Side-chain replacements in a minibinder for a thioredoxin domain-containing protein

The target is a thioredoxin domain-containing protein from Hypocreales.

Target sequence: MSVVDITSKAQFDKLVEDNPYVALQAHASWCGPCKAISPFFVKHADALTKPNAVAFARFDTDDVPDLAFELGVRSIPAFYFFEKGDKSGSLQGANPPALKKSVEELAAKATDAPAAGADAPADKAEDAPLKTDENF

Starting minibinder, the first baseline: PPPLDLPFDEEGYRALLREFERLLEEPPGPEADERYRQLREIYFRMMEDMPEYREEGVRFYLEFMARWRARR

Predicted complex (target, then binder):
Amino acid sequence: MSVVDITSKAQFDKLVEDNPYVALQAHASWCGPCKAISPFFVKHADALTKPNAVAFARFDTDDVPDLAFELGVRSIPAFYFFEKGDKSGSLQGANPPALKKSVEELAAKATDAPAAGADAPADKAEDAPLKTDENF
Amino acid sequence: PPPLDLPFDEEGYRALLREFERLLEEPPGPEADERYRQLREIYFRMMEDMPEYREEGVRFYLEFMARWRARR
Repeated sequence: MSVVDITSKAQFDKLVEDNPYVALQAHASWCGPCKAISPFFVKHADALTKPNAVAFARFDTDDVPDLAFELGVRSIPAFYFFEKGDKSGSLQGANPPALKKSVEELAAKATDAPAAGADAPADKAEDAPLKTDENF
Repeated sequence: PPPLDLPFDEEGYRALLREFERLLEEPPGPEADERYRQLREIYFRMMEDMPEYREEGVRFYLEFMARWRARR
């Protein structure tokens, strides 16, 4: 299973240090909607995890409450997205289409990190060195 | 059960901890579960807004959760 089970805040901090893009699920064992959405999160993790680039994790808010406080977790399930060490977004509730969109957008950023910054300046059609289609 | 409205100060924090302790004396069931969720929501809000209580609050909550899970 590609989802990392976080059992301490220090473990999560390390994961964010090692992976520029992280998706994190907050859940608890008594939470029915968490159980309903978890298989979708696991499926996305299986498809989108990239070692040292894109990681998927989850934590039980009753086992790691200090992490929950730092994130401002109020209701569960909740999902938090990190880019280069900073929280970049969040999602509340058990909404499979919204989750899919959010994790796919996050992972797409990892595929453009080394090369994409070199090629997108102008849009325009005259100069076509590295354009193009792969950016759509 | 009716919503609990506690002030976000030391008195409210201490009252919250007492409410968690009282909850352990209630019989297991849907009303206790609902009260737990109400108290939990307030606890998470207080710990976010009053970080000076987080060290004690985390120790308390982990001990409460161990007892809460063990009674049923």

Every structure and binding outcome described here is computed, and none has been measured.

Q: What does p.Phe44Tyr do? The binder's Phe44, in helix 2, rests against target Thr61 and Phe69.

A: The variant scores far below the baseline and has no reliable placement on the target. Tyrosine adds only a hydroxyl, so the site may lack room or a polar partner for it.

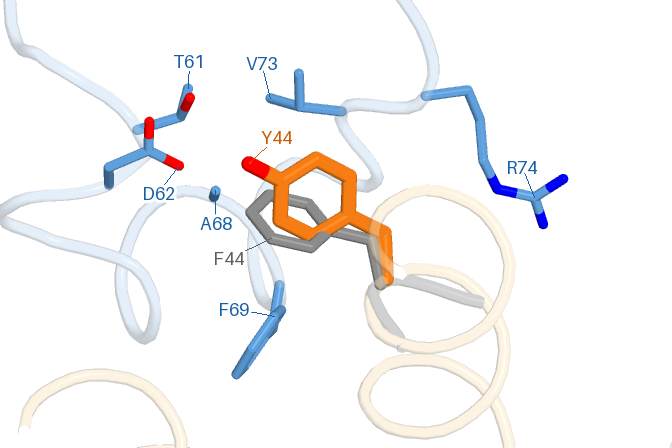
p.Phe44Tyr overlaid on the baseline pose, with the old side chain gray, the new one orange and target residues, including Thr61 and Phe69, blue. Each close-up shows one of several predicted models, with close polar atoms joined by dashes; the text counts only contacts that most of the models share.

Q: What if p.Phe44Tyr comes with p.Met65Arg? Besides the ring touching target Thr61 and Phe69, this changes a helix 3 methionine lying against target Asp62.

A: The predicted loss is large, and the binding position is uncertain. Tyr44 alone does similar damage, so this says little about Arg65.

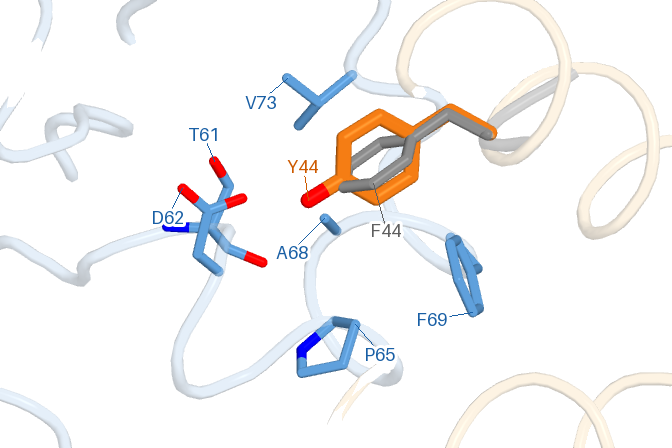
p.Phe44Tyr from the double variant, overlaid on the baseline pose near target Thr61 and Phe69.

Q: How does p.Tyr43Glu fare? Binder Tyr43, in helix 2, also touches target Phe69.

A: It scores below the baseline, with no dependable pose. A charged carboxylate is probably a poor neighbor for the target's nonpolar ring.

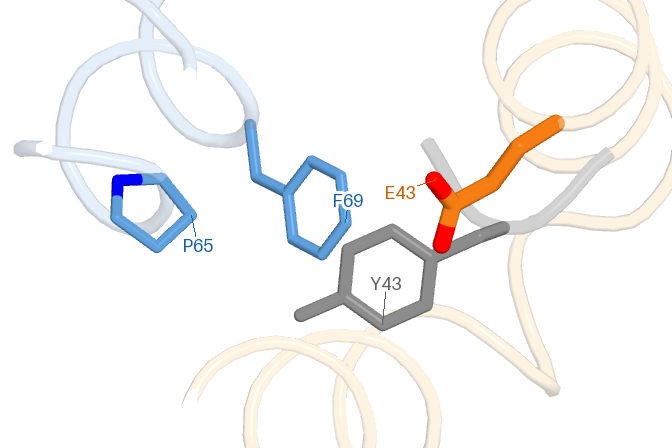
p.Tyr43Glu beside target Pro65 and Phe69.

Q: What about p.Tyr61Thr? From helix 3, binder Tyr61 leans on target Asp62 and hydrogen-bonds to it.

A: A large predicted loss follows, and the complex is poorly defined. Threonine has a hydroxyl too, but is probably too short to reach the same partner.

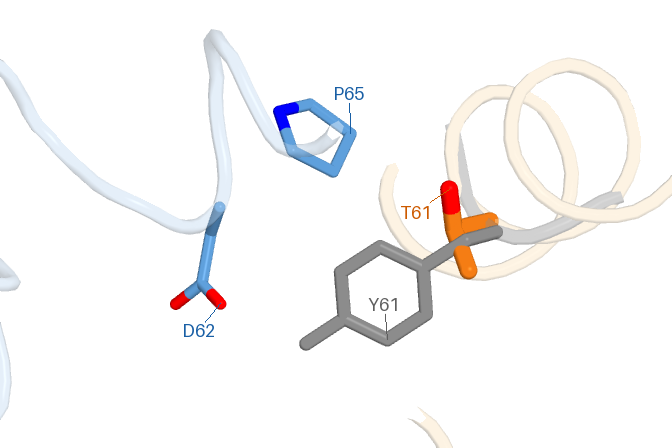
p.Tyr61Thr overlaid on the baseline pose, with target Asp62 and Pro65.

Q: What follows from p.Arg40Pro? Binder Arg40, in helix 2, lies against target Trp30, hydrogen-bonds to Thr61 and forms a salt bridge with Asp62.

A: This variant falls far below the baseline, without a trustworthy pose. Proline cannot supply arginine's polar contacts and, lacking a backbone NH, may also disrupt the helix.

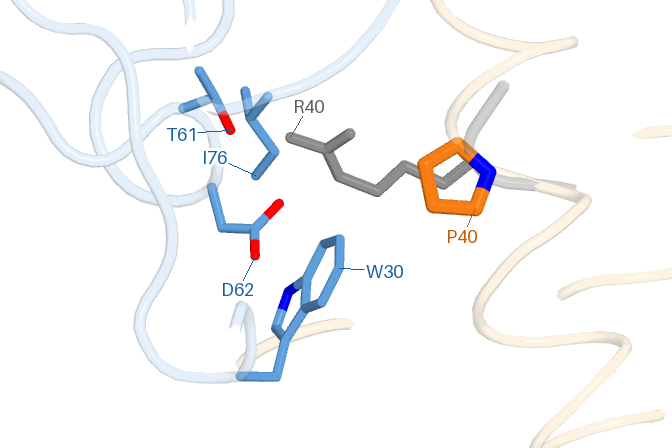
p.Arg40Pro overlaid on the baseline pose, near target Trp30, Thr61 and Asp62.

Q: How does p.Phe44Ile compare? It puts a branched hydrocarbon where the binder's ring meets target Thr61 and Phe69.

A: It brings a large predicted loss, and its contacts cannot be assigned. Hydrophobicity alone seems insufficient here, perhaps because a flat ring fits the surface more closely.

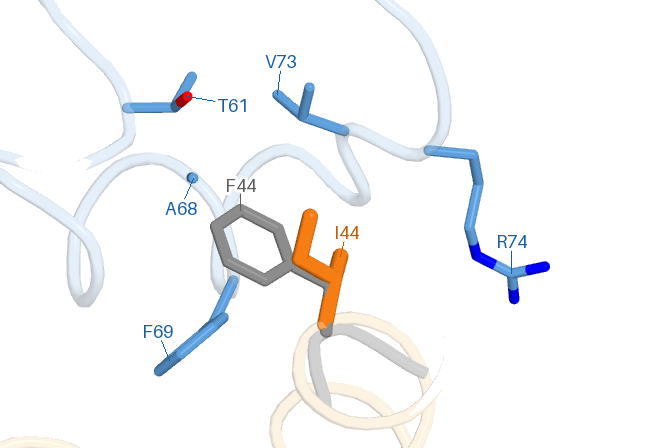
p.Phe44Ile overlaid on the baseline pose, among target Thr61, Phe69 and Val73.

Q: What does the charge reversal p.Arg54Glu do? Binder Arg54, in helix 3, sits against target Phe69.

A: The variant scores far below the baseline and cannot be placed with confidence. Arginine's long, positive side chain can lie favorably along an aromatic face, which the shorter, negative glutamate probably cannot match.

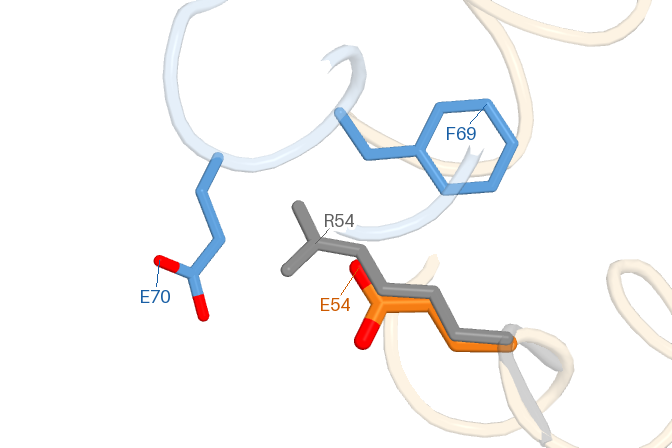
p.Arg54Glu overlaid on the baseline pose, with target Phe69 and Glu70.

Q: What happens with p.Tyr36Trp and p.Phe44Val together? In helix 2, binder Tyr36 hydrogen-bonds to target Asp62, while Phe44 touches target Thr61 and Phe69.

A: The pair gives a large predicted loss and no clear binding arrangement. Losing the hydroxyl at 36, the ring at 44, or both could be responsible.

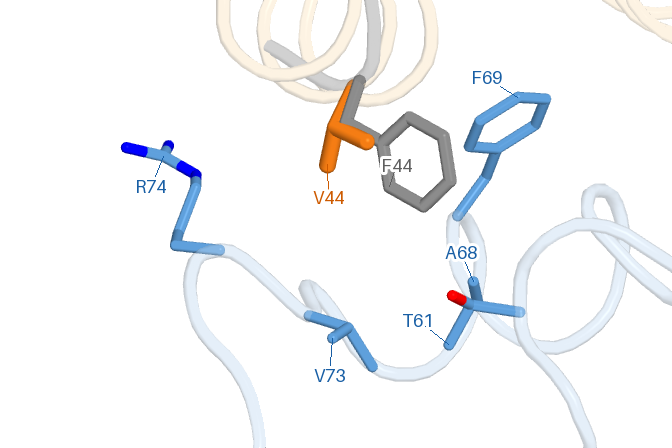
p.Phe44Val from the double variant, overlaid on the baseline pose near target Thr61 and Phe69.

Q: And p.Phe44Leu? This offers target Thr61 and Phe69 a nonpolar side chain that, like the original, branches away from the backbone.

A: It lands far below the baseline, its pose unresolved. Leucine suits helices well, so the missing ring is a likelier cause than a weakened helix.

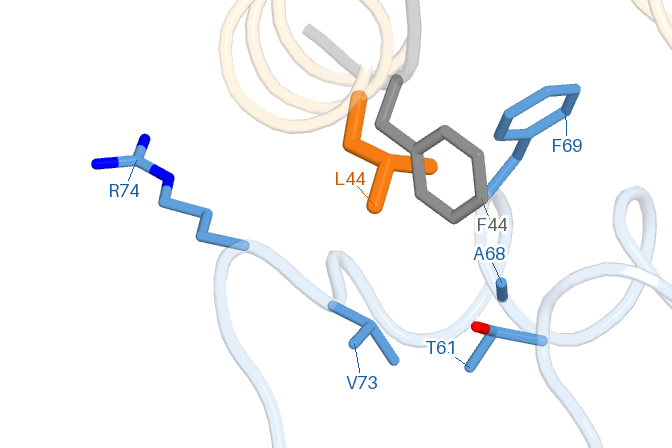
p.Phe44Leu among target Thr61, Ala68 and Phe69.

Q: What does p.Phe44Thr change? A small polar residue replaces the binder's ring next to target Thr61 and Phe69.

A: The predicted loss is again large, with no reliable contacts to inspect. Threonine probably leaves much of the ring's space unfilled.

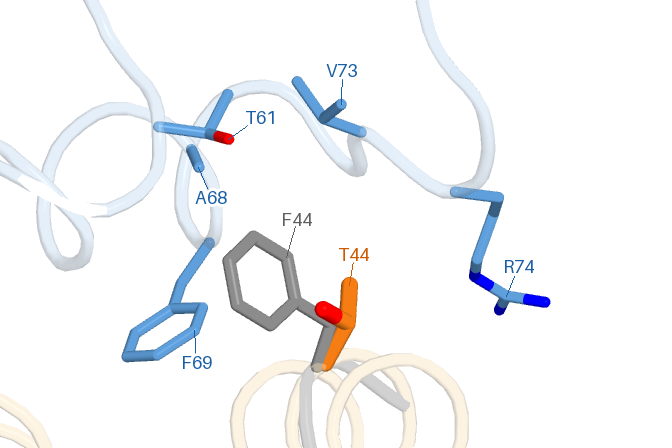
p.Phe44Thr overlaid on the baseline pose, near target Thr61 and Phe69.

Q: How does p.Arg37Met fare? Binder Arg37, in helix 2, has no consistent contact with the target.

A: The variant scores above the starting design and becomes the baseline. Met37 settles against target Trp30, and its flexible, sulfur-containing side chain plausibly suits that broad aromatic surface. Elsewhere, binder Leu62 now touches target Asp63, and binder Arg69 gains a salt bridge with target Asp60.

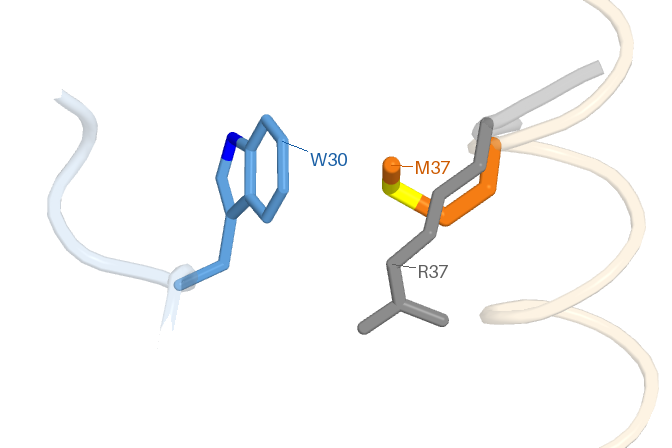
p.Arg37Met beside target Trp30.

Q: What about p.Arg40Lys? It keeps the positive charge where binder Arg40 meets target Trp30, Thr61 and Asp62.

A: It scores far below the baseline, and no convincing pose emerges. Charge alone appears inadequate: arginine's flat guanidinium group can stack and donate hydrogen bonds in ways that lysine's amine cannot.

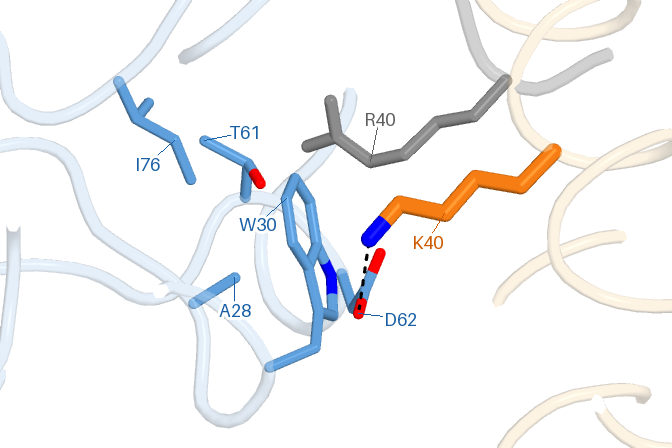
p.Arg40Lys with target Trp30, Thr61 and Asp62.

Q: What does p.Met65Arg do as a single replacement? Binder Met65 contacts target Asp62 from helix 3.

A: The predicted gain is large, and Arg65 joins Met37 in the baseline. It keeps the contact with target Asp62 and adds a salt bridge, the likely source of the gain. Binder Tyr36 meanwhile loses its hydrogen bond to that aspartate, and binder Arg69 its bridge to target Asp60. In the earlier pairing, Tyr44 probably masked any benefit, although that variant also lacked Met37.

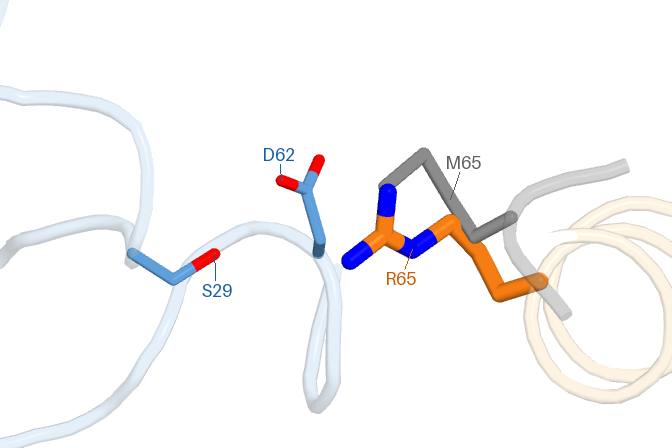
p.Met65Arg near target Ser29 and Asp62.

Q: What comes of combining p.Tyr43Phe and p.Glu48Ile? In helix 2, binder Tyr43 touches target Phe69, and binder Glu48 forms a salt bridge with target Arg74.

A: Together they score far above the baseline, and both are carried forward. Phe43 still touches target Phe69, while Ile48 nestles against target Phe69, Gly72, Val73 and Arg74. Binder Asp49 takes over the bridge to Arg74, and binder Tyr36 regains its hydrogen bond to target Asp62. Broader nonpolar packing may explain the result, but neither replacement can be credited separately.

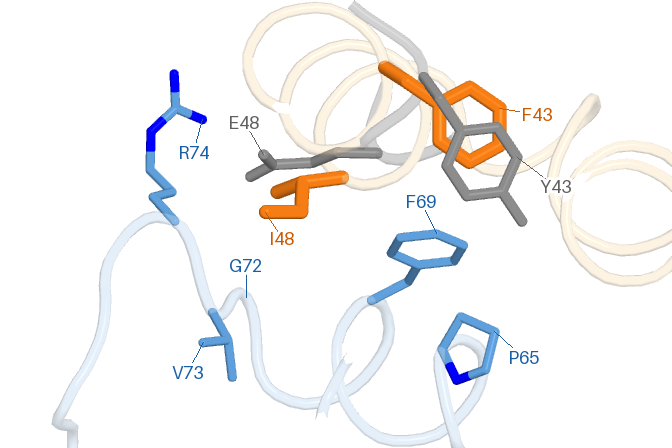
p.Tyr43Phe and p.Glu48Ile with target Phe69, Gly72, Val73 and Arg74.

Q: How do p.Met47Tyr and p.Arg54Phe fare together? Binder Met47 in helix 2 and Arg54 in helix 3 both lie against target Phe69.

A: They produce a large predicted loss, leaving the binder's placement in doubt. Extra rings may crowd this patch, or the arginine may be missed, and the pair cannot distinguish these explanations.

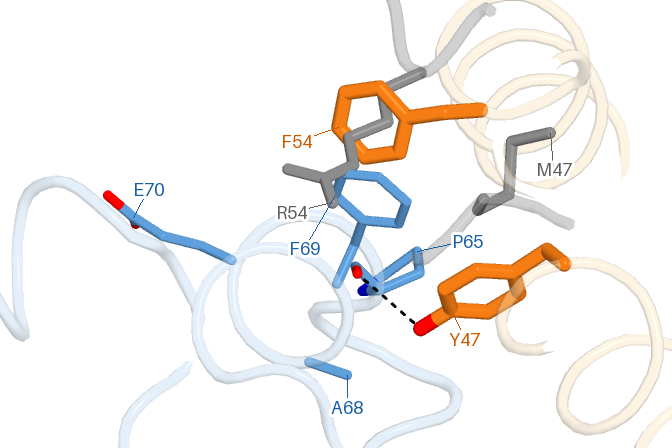
p.Met47Tyr and p.Arg54Phe near target Pro65, Phe69 and Glu70.

Q: What does p.Arg45Gln do? Binder Arg45, in helix 2, holds its positive charge close to that of target Arg74.

A: The variant scores about level with the baseline and is not kept. Gln45 touches and hydrogen-bonds to target Arg74, while binder Tyr36 loses its bond to target Asp62. These changes may offset each other.

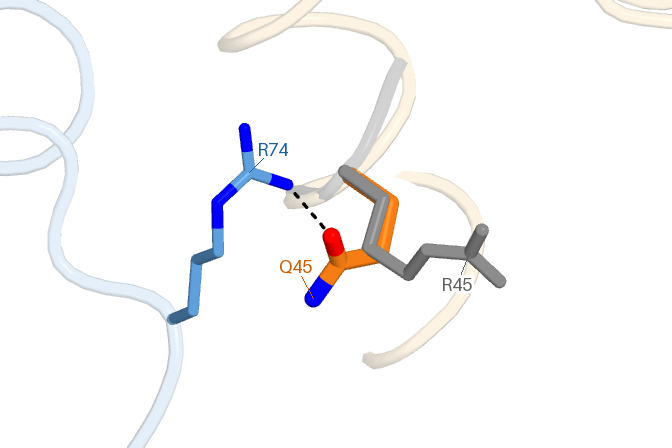
p.Arg45Gln beside target Arg74.

Q: And p.Arg45Glu? This reverses the charge of the binder arginine near target Arg74.

A: The prediction is essentially unchanged, so Arg45 stays. Glu45 only grazes target Arg74. Taken with the glutamine variant, this suggests that the nearby like charges cost little.

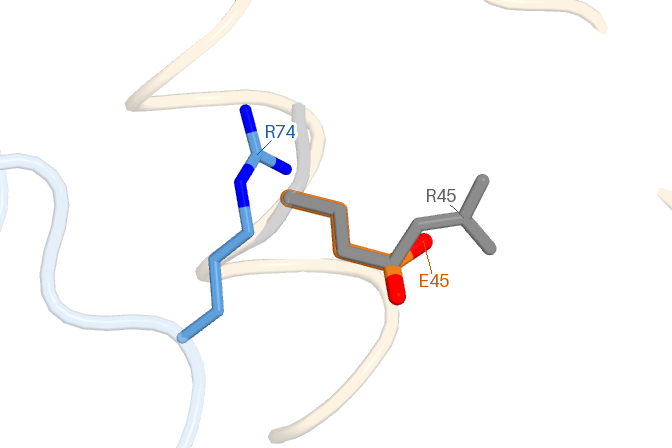
p.Arg45Glu beside target Arg74.

The best design carries p.Arg37Met, p.Tyr43Phe, p.Glu48Ile and p.Met65Arg. It scores far above the start and has a confidently predicted interface.

Final sequence: PPPLDLPFDEEGYRALLREFERLLEEPPGPEADERYMQLREIFFRMMIDMPEYREEGVRFYLEFRARWRARR

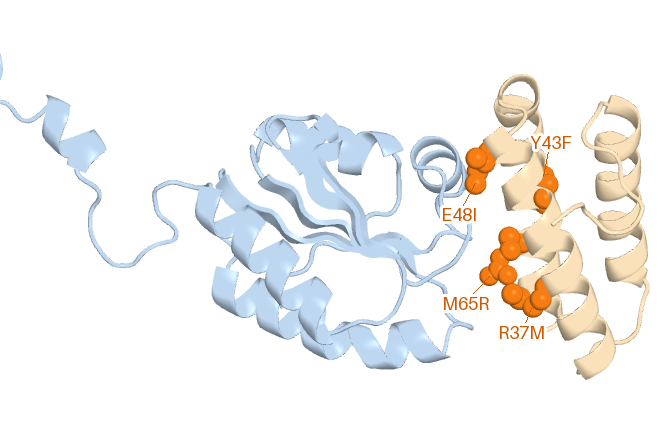
The final complex, with the target pale blue, the binder pale orange and side chains that differ from the start as orange spheres.

Around target Phe69, the predictions favor close, mostly nonpolar packing. Binder Phe44 outperforms every alternative tried, and Phe43 with Ile48 is favored as a pair. Binder Met47, Arg54 and Val58 complete that patch, with Asp49 pairing with target Arg74 at its edge.

Around target Asp62, they favor long hydrogen-bond donors and positive charge, supplied by binder Arg40, Tyr61 and Arg65. Binder Tyr36 joins in less consistently, and Arg69 bridges to target Asp63. Beside target Trp30, methionine is preferred to arginine at binder position 37, whereas position 45 appears tolerant.

The predictions argue against replacing binder Phe44 or Arg40, even with close chemical relatives. They also disfavor shortening Tyr61 to threonine, placing glutamate at 43 or 54, and introducing aromatic rings at 47 and 54 together.